# Reshaping a nanobody against a Polaribacter glyoxalase

The target is a glyoxalase from Polaribacter, or possibly one domain of it. Its binding site spans helices and loops, mixing hydrophobic side chains with several acidic residues and lysines.

Target sequence: MNKKERPVIQSIVNKSTTVTEKFQNEVIRPVIKMQHKLLIVLFEDYLFEKKIEFALVSKDKKSQKIQSILKTDLKFRTLILGCIVGCFSVEELKIYNANRSEFSKRINQIIIQRLQDTYSIN

Starting nanobody (VHH) sequence: DVQLVESGGGLVQPGGSLRLSCAASESLLNIYFIAWYRQGPGEQRELVAVISISGRIKYADSVKGRFTISRDNAKNMVYLLMSNLRPEDTAVYYCNRKYYTPWGQGTQVTVSS

This is the structural model for those sequences.
């Protein structure tokens, strides 16, 4: 059975990329993109279980709700983080752990934006 | 990007039956939740029924026992079978991905003597 392939996202023209930005752009963002369909299913299942109705609220309220969920529901946030970190190689995990707090925040922020882009923006 | 097109509305007498259809522009296997909503005259849009790809179903209390939602993934169709219709079921019915906007044109159901 074939595993999911991690996409390569070409770096934008930004000559001053830090080690942290390099890991984000070369590892974190590709993994989040690879996991997109899984993230959608997990999020919609969460909405269904919590009886949250999105289709009847404004774009801005959807965006605020997504942010609130991912910032305050620690159980769900941990599940989502695990789905991303679980895709790392051991070498990538060493880099992640060397700056764990910052990378976990970046993962969460990127996922928030991805969900907002999916549900709240034309 | 996914378009859902409603059809099958019409005029029906109280107690009658009607089947609404929802045709998807792409495979239903890419759509986790699909729902029927309705909006009566002067009313806010409300959820009627929802079905997941795995077959989980939920109905509004006002339609339980009278309406049946189903999906046919091979035909890319979702159906709403409405039985024992009442005048208060008169509305424009919309099929949509449960958590998404925008809305389609809908299909009018009128229950009247």
């Amino acid at each position: 059975m074939n595993k999911k392939e991690r996409p390569v996202i070409q770096s934008i023209v930004n000559k001053s990329t830090t080690v942290t930005e390099k890991f984000q752009n070369e590892v974190i963002r590709p993994v989040i993109k690879m996991q997109h369909k899984l993230l959608i299913v997990l999020f919609e299942d969460y909405l269904f279980e919590k009886k949250i109705e999105f289709a009847l609220v404004s774009k801005d309220k959807k965006s605020q709700k997504i942010q609130s969920i991912l910032k305050t529901d620690l159980k769900f946030r941990t599940l989502i983080l695990g789905c991303i970190v679980g895709c790392f190689s051991v070498e990538e995990l060493k880099i992640y752990n060397a700056n764990r707090s910052e990378f976990s925040k970046r993962i969460n922020q990127i996922i928030i934006q991805r969900l907002q882009d999916t549900y709240s923006i034309n | 990007d996914v378009q859902l097109v409603e059809s099958g509305g019409g005029l029906v007498q109280p107690g009658g039956s009607l089947r609404l259809s929802c045709a998807a522009s792409e495979s239903l296997l890419n759509i986790y939740f699909i729902a029927w909503y309705r909006q009566g005259p002067g009313e806010q849009r409300e959820l009627v029924a929802v079905i997941s790809i795995s077959g989980r179903i939920k109905y509004a209390d006002s339609v339980k026992g009278r309406f049946t939602i189903s999906r046919d993934n091979a035909k890319n169709m979702v159906y709403l079978l409405m039985s024992n219709l009442r005048p208060e079921d008169t509305a424009v019915y919309y099929c949509n991905r449960k958590y998404y906007t925008p809305w389609g044109q809908g299909t009018q159901v009128t229950v009247s003597s």

All structures and binding outcomes here are computed rather than measured. Numbering is sequential along each chain. Each variant is made from, and compared with, the best design so far: the baseline.

## F33Y + K98V

Does binding survive F33Y + K98V intact?

Prediction: No, it weakens, and the starting design remains the baseline.

In the binder's CDR1, Phe33 rests against target Glu44 and Phe48, while CDR3 Lys98 forms a salt bridge with target Glu53. Valine cannot supply that charge, and tyrosine adds a hydroxyl that needs room. Either could hurt, but the variant cannot be placed reliably on the target.

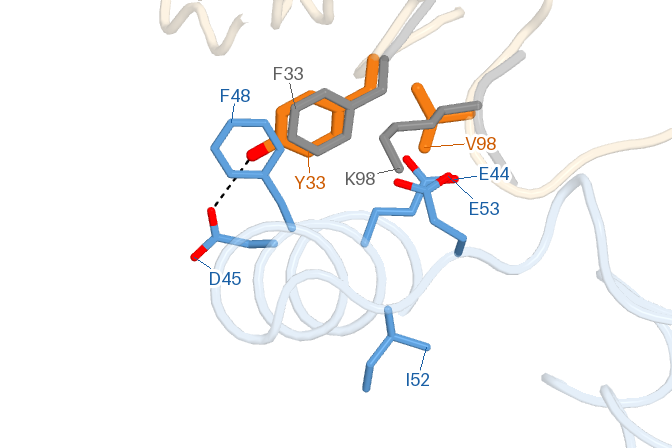
F33Y + K98V, with old side chains in gray, new ones in orange, and target Glu44, Asp45, Phe48, Ile52 and Glu53 in blue. Each close-up shows one of several predicted models, with close polar atoms joined by dashes; the text follows the consensus of the predictions, so the two can differ.

## Y32L + F33L + Y99E

How does Y32L + F33L + Y99E alter recognition of the target?

Prediction: Recognition worsens greatly, so the baseline stays.

The binder gives up three rings. In CDR1, Tyr32 meets target Val41, and Phe33 meets Glu44 and Phe48. CDR3 Tyr99 lies against target Glu44, Leu47, Phe54 and Tyr119 and hydrogen-bonds to the target backbone. Glutamate there would bury a charge near another acid, a plausible penalty, though the new pose is uncertain and the leucines may share the blame.

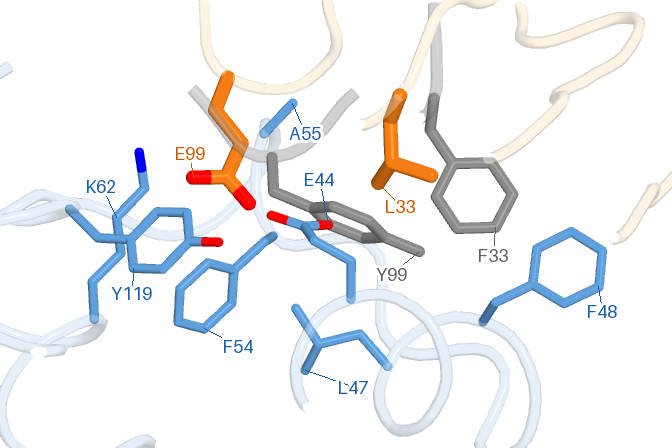
Y99E and F33L among target residues including Glu44, Leu47, Phe48 and Phe54.

## T101G

Does T101G reduce binding to the target?

Prediction: No, binding holds about level, and the baseline is unchanged.

CDR3 Thr101 only grazes target Ala55 and Lys62, and glycine still brushes Lys62. There seems to be little contact to lose.

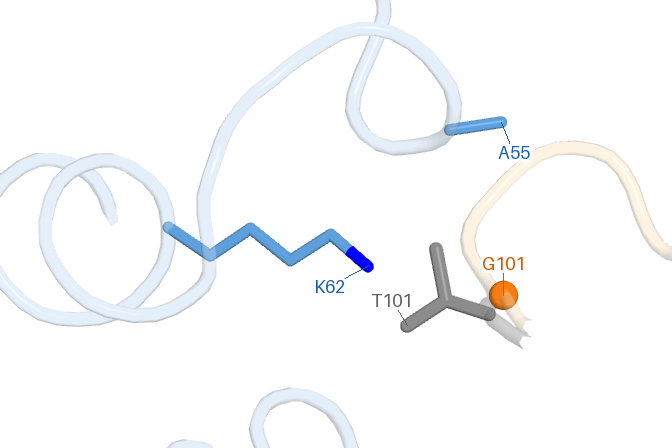
T101G beside target Ala55 and Lys62.

## T101A

Would T101A be worth keeping for binding?

Prediction: Not especially; binding barely changes, and we keep threonine.

Alanine at this CDR3 position has no lasting contact with the target. Binder Lys58 gains a hydrogen bond to the backbone of target Phe48, without evident benefit.

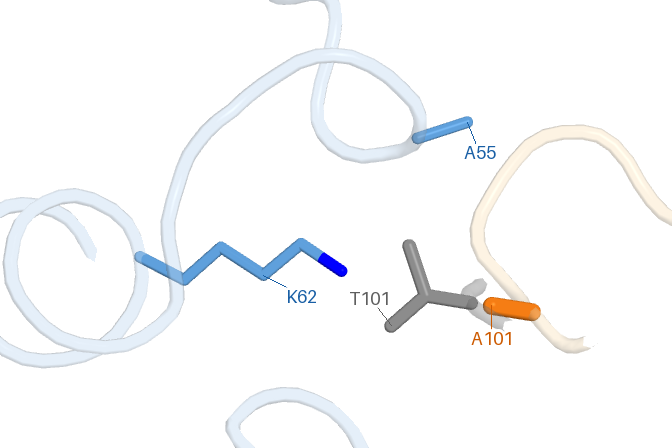
T101A with target Ala55 and Lys62.

## K58D + Y99F + T101S

Good or bad for binding: K58D + Y99F + T101S?

Prediction: Good. This variant becomes the baseline.

CDR2 Lys58 sits near target Lys51, positive against positive. Aspartate turns that encounter into a salt bridge and also contacts target Phe48. In CDR3, Phe99 loses tyrosine's hydrogen bonds to the target backbone but keeps its packing and extends it to Phe48, while Ser101 hydrogen-bonds to target Lys62. Charge reversal is an attractive explanation, but we cannot separate the three contributions.

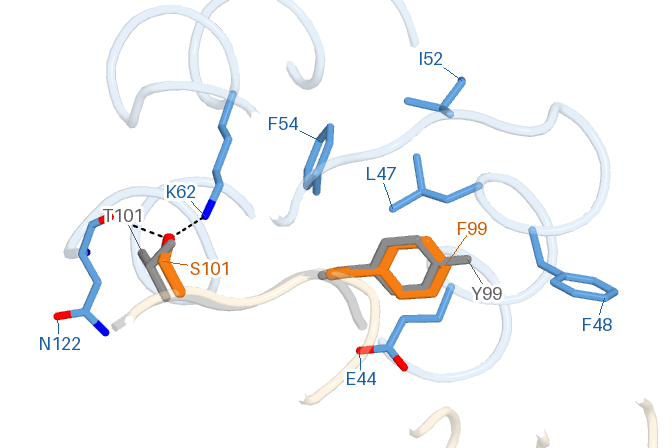
Y99F and T101S among target residues including Glu44, Phe48, Phe54 and Lys62.

## Y32F + F99W

Would Y32F + F99W be preferred over the baseline?

Prediction: No, the baseline binds better and is retained.

Without its hydroxyl, the binder's ring at 32 shifts from target Val41 and Asp45 to Ile40 and Val41. Binder Trp99 keeps phenylalanine's neighbours and adds a hydrogen bond to the backbone of target Ile52. An extra bond guarantees nothing: the larger ring may fit awkwardly, or leaving Asp45 may be costly.

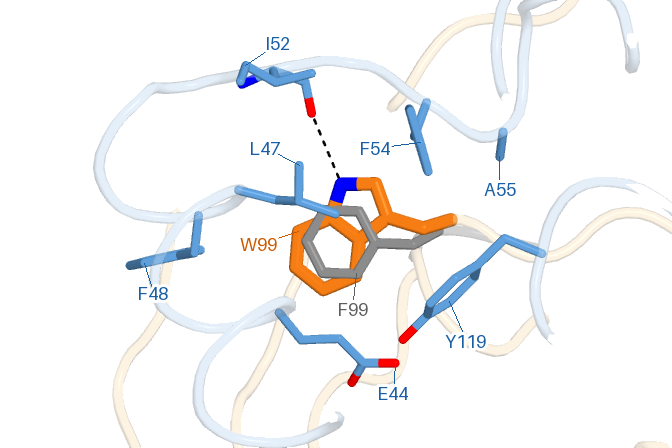
F99W among target residues including Leu47, Phe48, Ile52 and Phe54.

## F33W + R56Y + N96E

Does binding come through F33W + R56Y + N96E intact?

Prediction: No, it weakens, and we set the variant aside.

CDR2 Arg56 forms salt bridges with target Asp45 and Glu49; tyrosine preserves only its contact with Phe48. Binder Trp33 keeps the same partners, and CDR3 Glu96 loses asparagine's faint touch on target Ala55. The framework also slips: Tyr37 lets go of target Glu53, and Arg45 of target Leu56. The missing salt bridges are one likely cause among several.

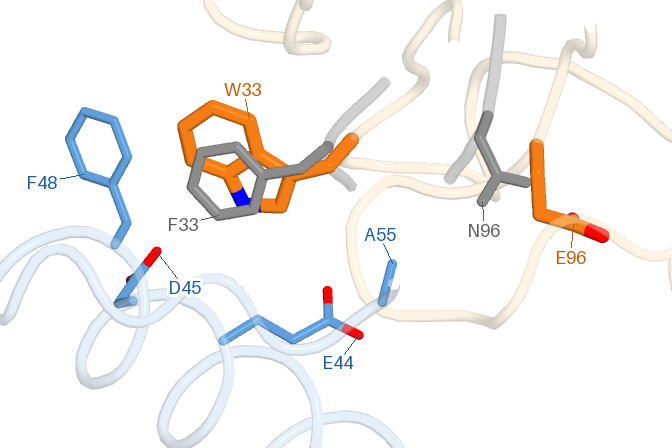
F33W and N96E with target Glu44, Asp45, Phe48 and Ala55.

## L28M + I53D

What does L28M + I53D do to recognition?

Prediction: Recognition improves, and both substitutions join the baseline.

Neither CDR1 position 28 nor CDR2 position 53 touches the target consistently, before or after. Binder Arg56 gains packing against target Glu49, but the contacts do not really explain the result.

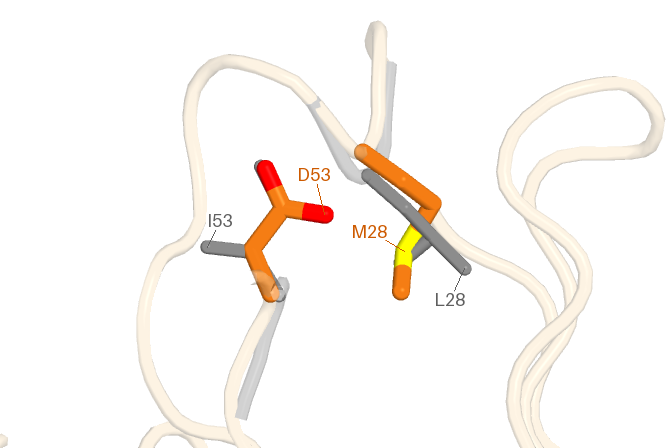
L28M + I53D, with no target residue close enough to draw.

## P102R

Does P102R reduce binding?

Prediction: No, it increases it, so we carry Arg102 forward.

Proline and arginine at this CDR3 position both merely skim target Asn122. Next door, however, binder Ser101 gains a hydrogen bond to the backbone of target Ala55. Removing proline's constraint may let the loop settle more favorably.

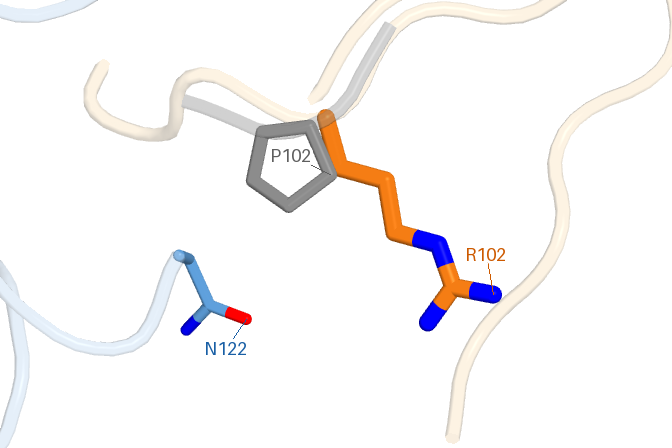
P102R near target Asn122.

## D58N + K98Q + F99Y + S101T

If we adopt D58N + K98Q + F99Y + S101T, is it worth keeping?

Prediction: No, binding declines, and the baseline stands.

Binder Asn58 loses the salt bridge to target Lys51, and Gln98 offers target Glu53 only a hydrogen bond. Binder Tyr99 gains hydrogen bonds with target Phe48 and Lys62, while Thr101 trades serine's bonds for backbone bonds with target Asn122 and packing against Ala55. The new interactions apparently fail to replace the two charge pairs.

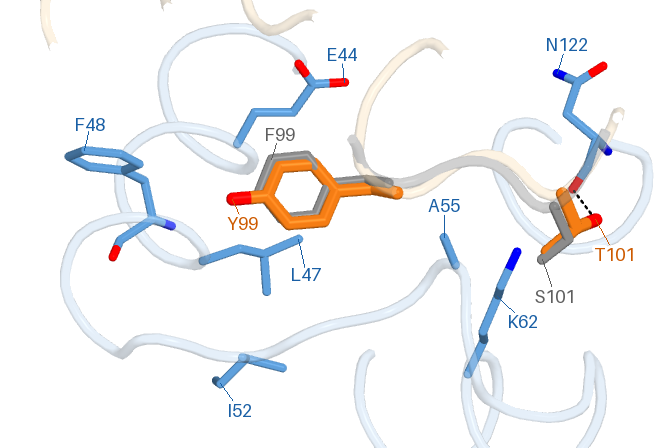
F99Y and S101T among target residues including Phe48, Ala55, Lys62 and Asn122.

## F99Y + S101N

Good or bad for binding: F99Y + S101N?

Prediction: Neither, so the baseline stays.

Binder Tyr99 makes the same contacts as in the previous variant. Binder Asn101 keeps serine's partners and adds hydrogen bonds to the backbones of target Val57 and Asn122, for no net gain. Tyrosine therefore seems an unlikely cause of the previous decline, unless asparagine compensates here.

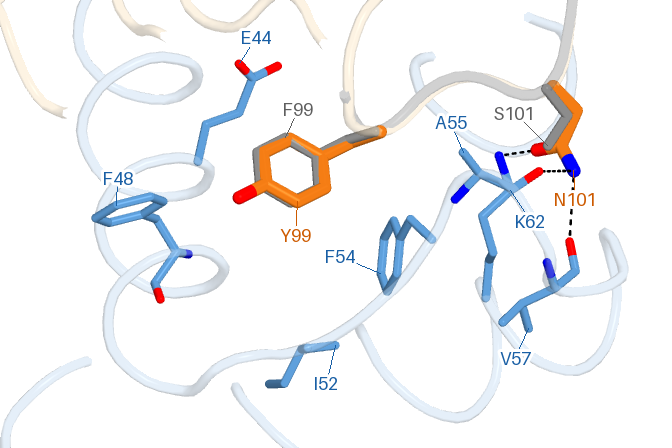
F99Y + S101N among target residues including Phe48, Ala55, Val57 and Lys62.

## Y32N

Would Y32N be preferred for engaging the target?

Prediction: No; the two bind about equally, and tyrosine stays.

Binder Asn32 loses the ring's packing against target Val41 and Asp45 but retains the hydrogen bond to Asp45, which binder Phe33 now also touches. A polar group may be enough at this CDR1 position.

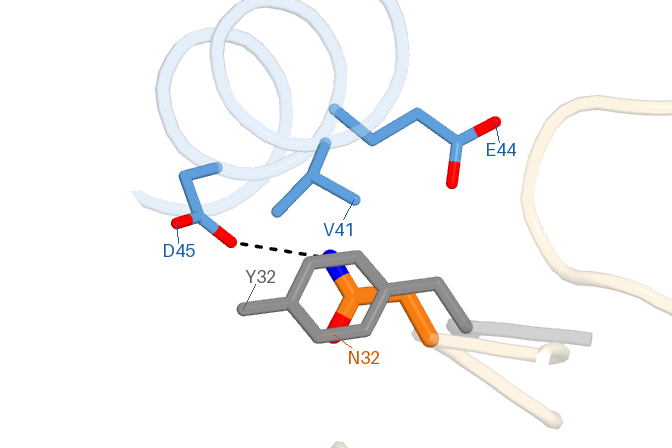
Y32N beside target Val41, Glu44 and Asp45.

## Y32H + G55D + I57W + Y100F

Does binding survive Y32H + G55D + I57W + Y100F intact?

Prediction: Yes, and it improves. All four enter the baseline.

Binder His32 retains tyrosine's contacts and also reaches target Glu44. CDR3 Phe100 broadens its packing from target Tyr119 to include Thr118 and Asn122. In CDR2, position 55 still lacks a regular partner and 57 still only grazes target Phe48. Wider packing may explain the gain, but no substitution is tested alone.

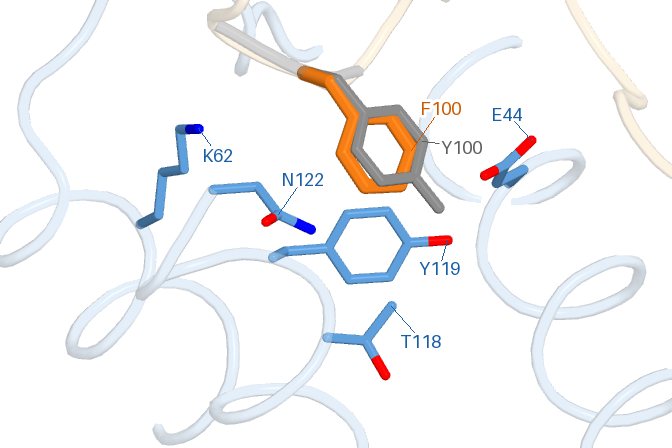
Y100F among target residues including Thr118, Tyr119 and Asn122.

## F33I + R56K

How does F33I + R56K alter recognition?

Prediction: Recognition worsens, and neither substitution is kept.

Binder Lys56 still pairs with target Glu49 but loses Asp45, whereas arginine's broad charged group reaches both. Binder Ile33 keeps target Glu44 and Phe48 as neighbours, although binder His32 and Asp58 lose their respective contacts with them. Either substitution could be responsible.

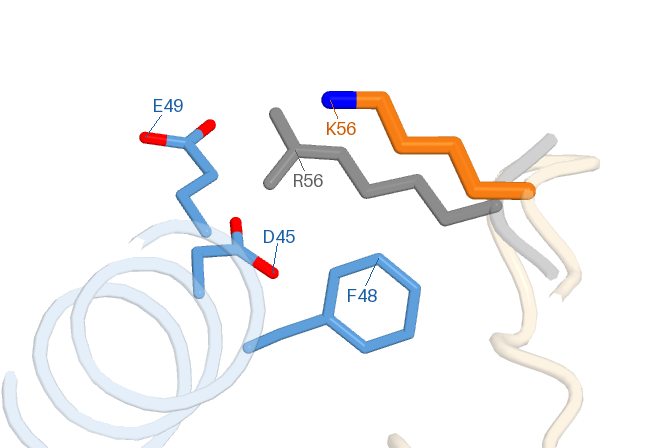
R56K beside target Asp45, Phe48 and Glu49.

## R56I

Does R56I reduce binding to the target?

Prediction: Yes, it reduces it, so arginine stays.

Isoleucine still leans on target Phe48 but cannot pair with Asp45 or Glu49. This single substitution suggests that hydrophobic contact alone is insufficient at this CDR2 position.

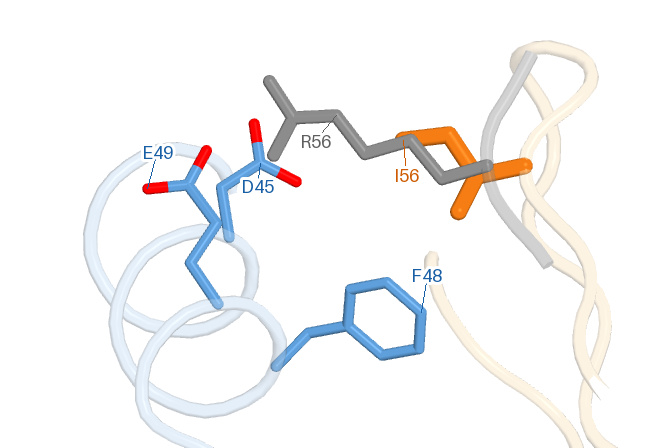
R56I with target Asp45, Phe48 and Glu49.

## F33I

Would F33I alone be worth keeping?

Prediction: No, binding declines, and phenylalanine stays.

Isoleucine touches the same target residues, Glu44 and Phe48, yet binder His32 loses its packing against Glu44, as does binder Arg56 against target Asp45. The flat ring may support its neighbours better than a branched side chain does.

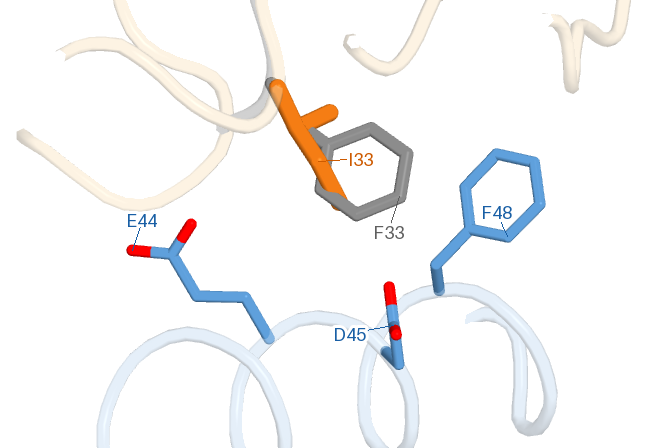
F33I beside target Glu44, Asp45 and Phe48.

## What does this target want?

The best design carries L28M + Y32H + I53D + G55D + I57W + K58D + Y99F + Y100F + T101S + P102R. It is predicted to bind far better than the start, with a confidently modelled interface.

Final sequence: DVQLVESGGGLVQPGGSLRLSCAASESMLNIHFIAWYRQGPGEQRELVAVISDSDRWDYADSVKGRFTISRDNAKNMVYLLMSNLRPEDTAVYYCNRKFFSRWGQGTQVTVSS

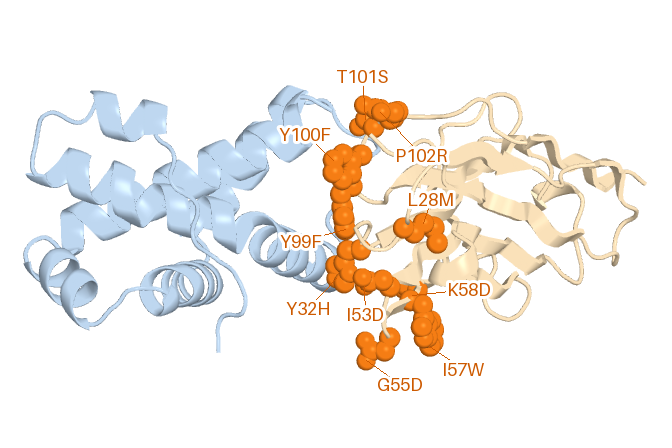
The final complex, with the target pale blue, the binder pale orange and substituted side chains as orange spheres.

The predictions favor an aromatic centre on the binder: Phe33 against target Glu44 and Phe48, Phe99 among target Leu47, Phe48, Phe54 and Tyr119, and Phe100 beside target Thr118 and Tyr119. Tyrosine also appears acceptable at 99.

Around that centre, they favor complementary charges: binder Arg56 with target Asp45 and Glu49, Asp58 with target Lys51, and Lys98 with target Glu53. Hydrogen-bonding side chains suit binder positions 32 and 101, facing target Asp45 and Lys62. Framework Tyr37, Arg45 and Trp103 cover the target loop around Leu56, and arginine is preferred to proline at binder position 102.

The clearest substitutions to avoid are isoleucine at binder positions 33 and 56. With less certainty, because they come only in combinations, the predictions also discourage glutamate or tryptophan at 99 and removing the charge at 58 or 98.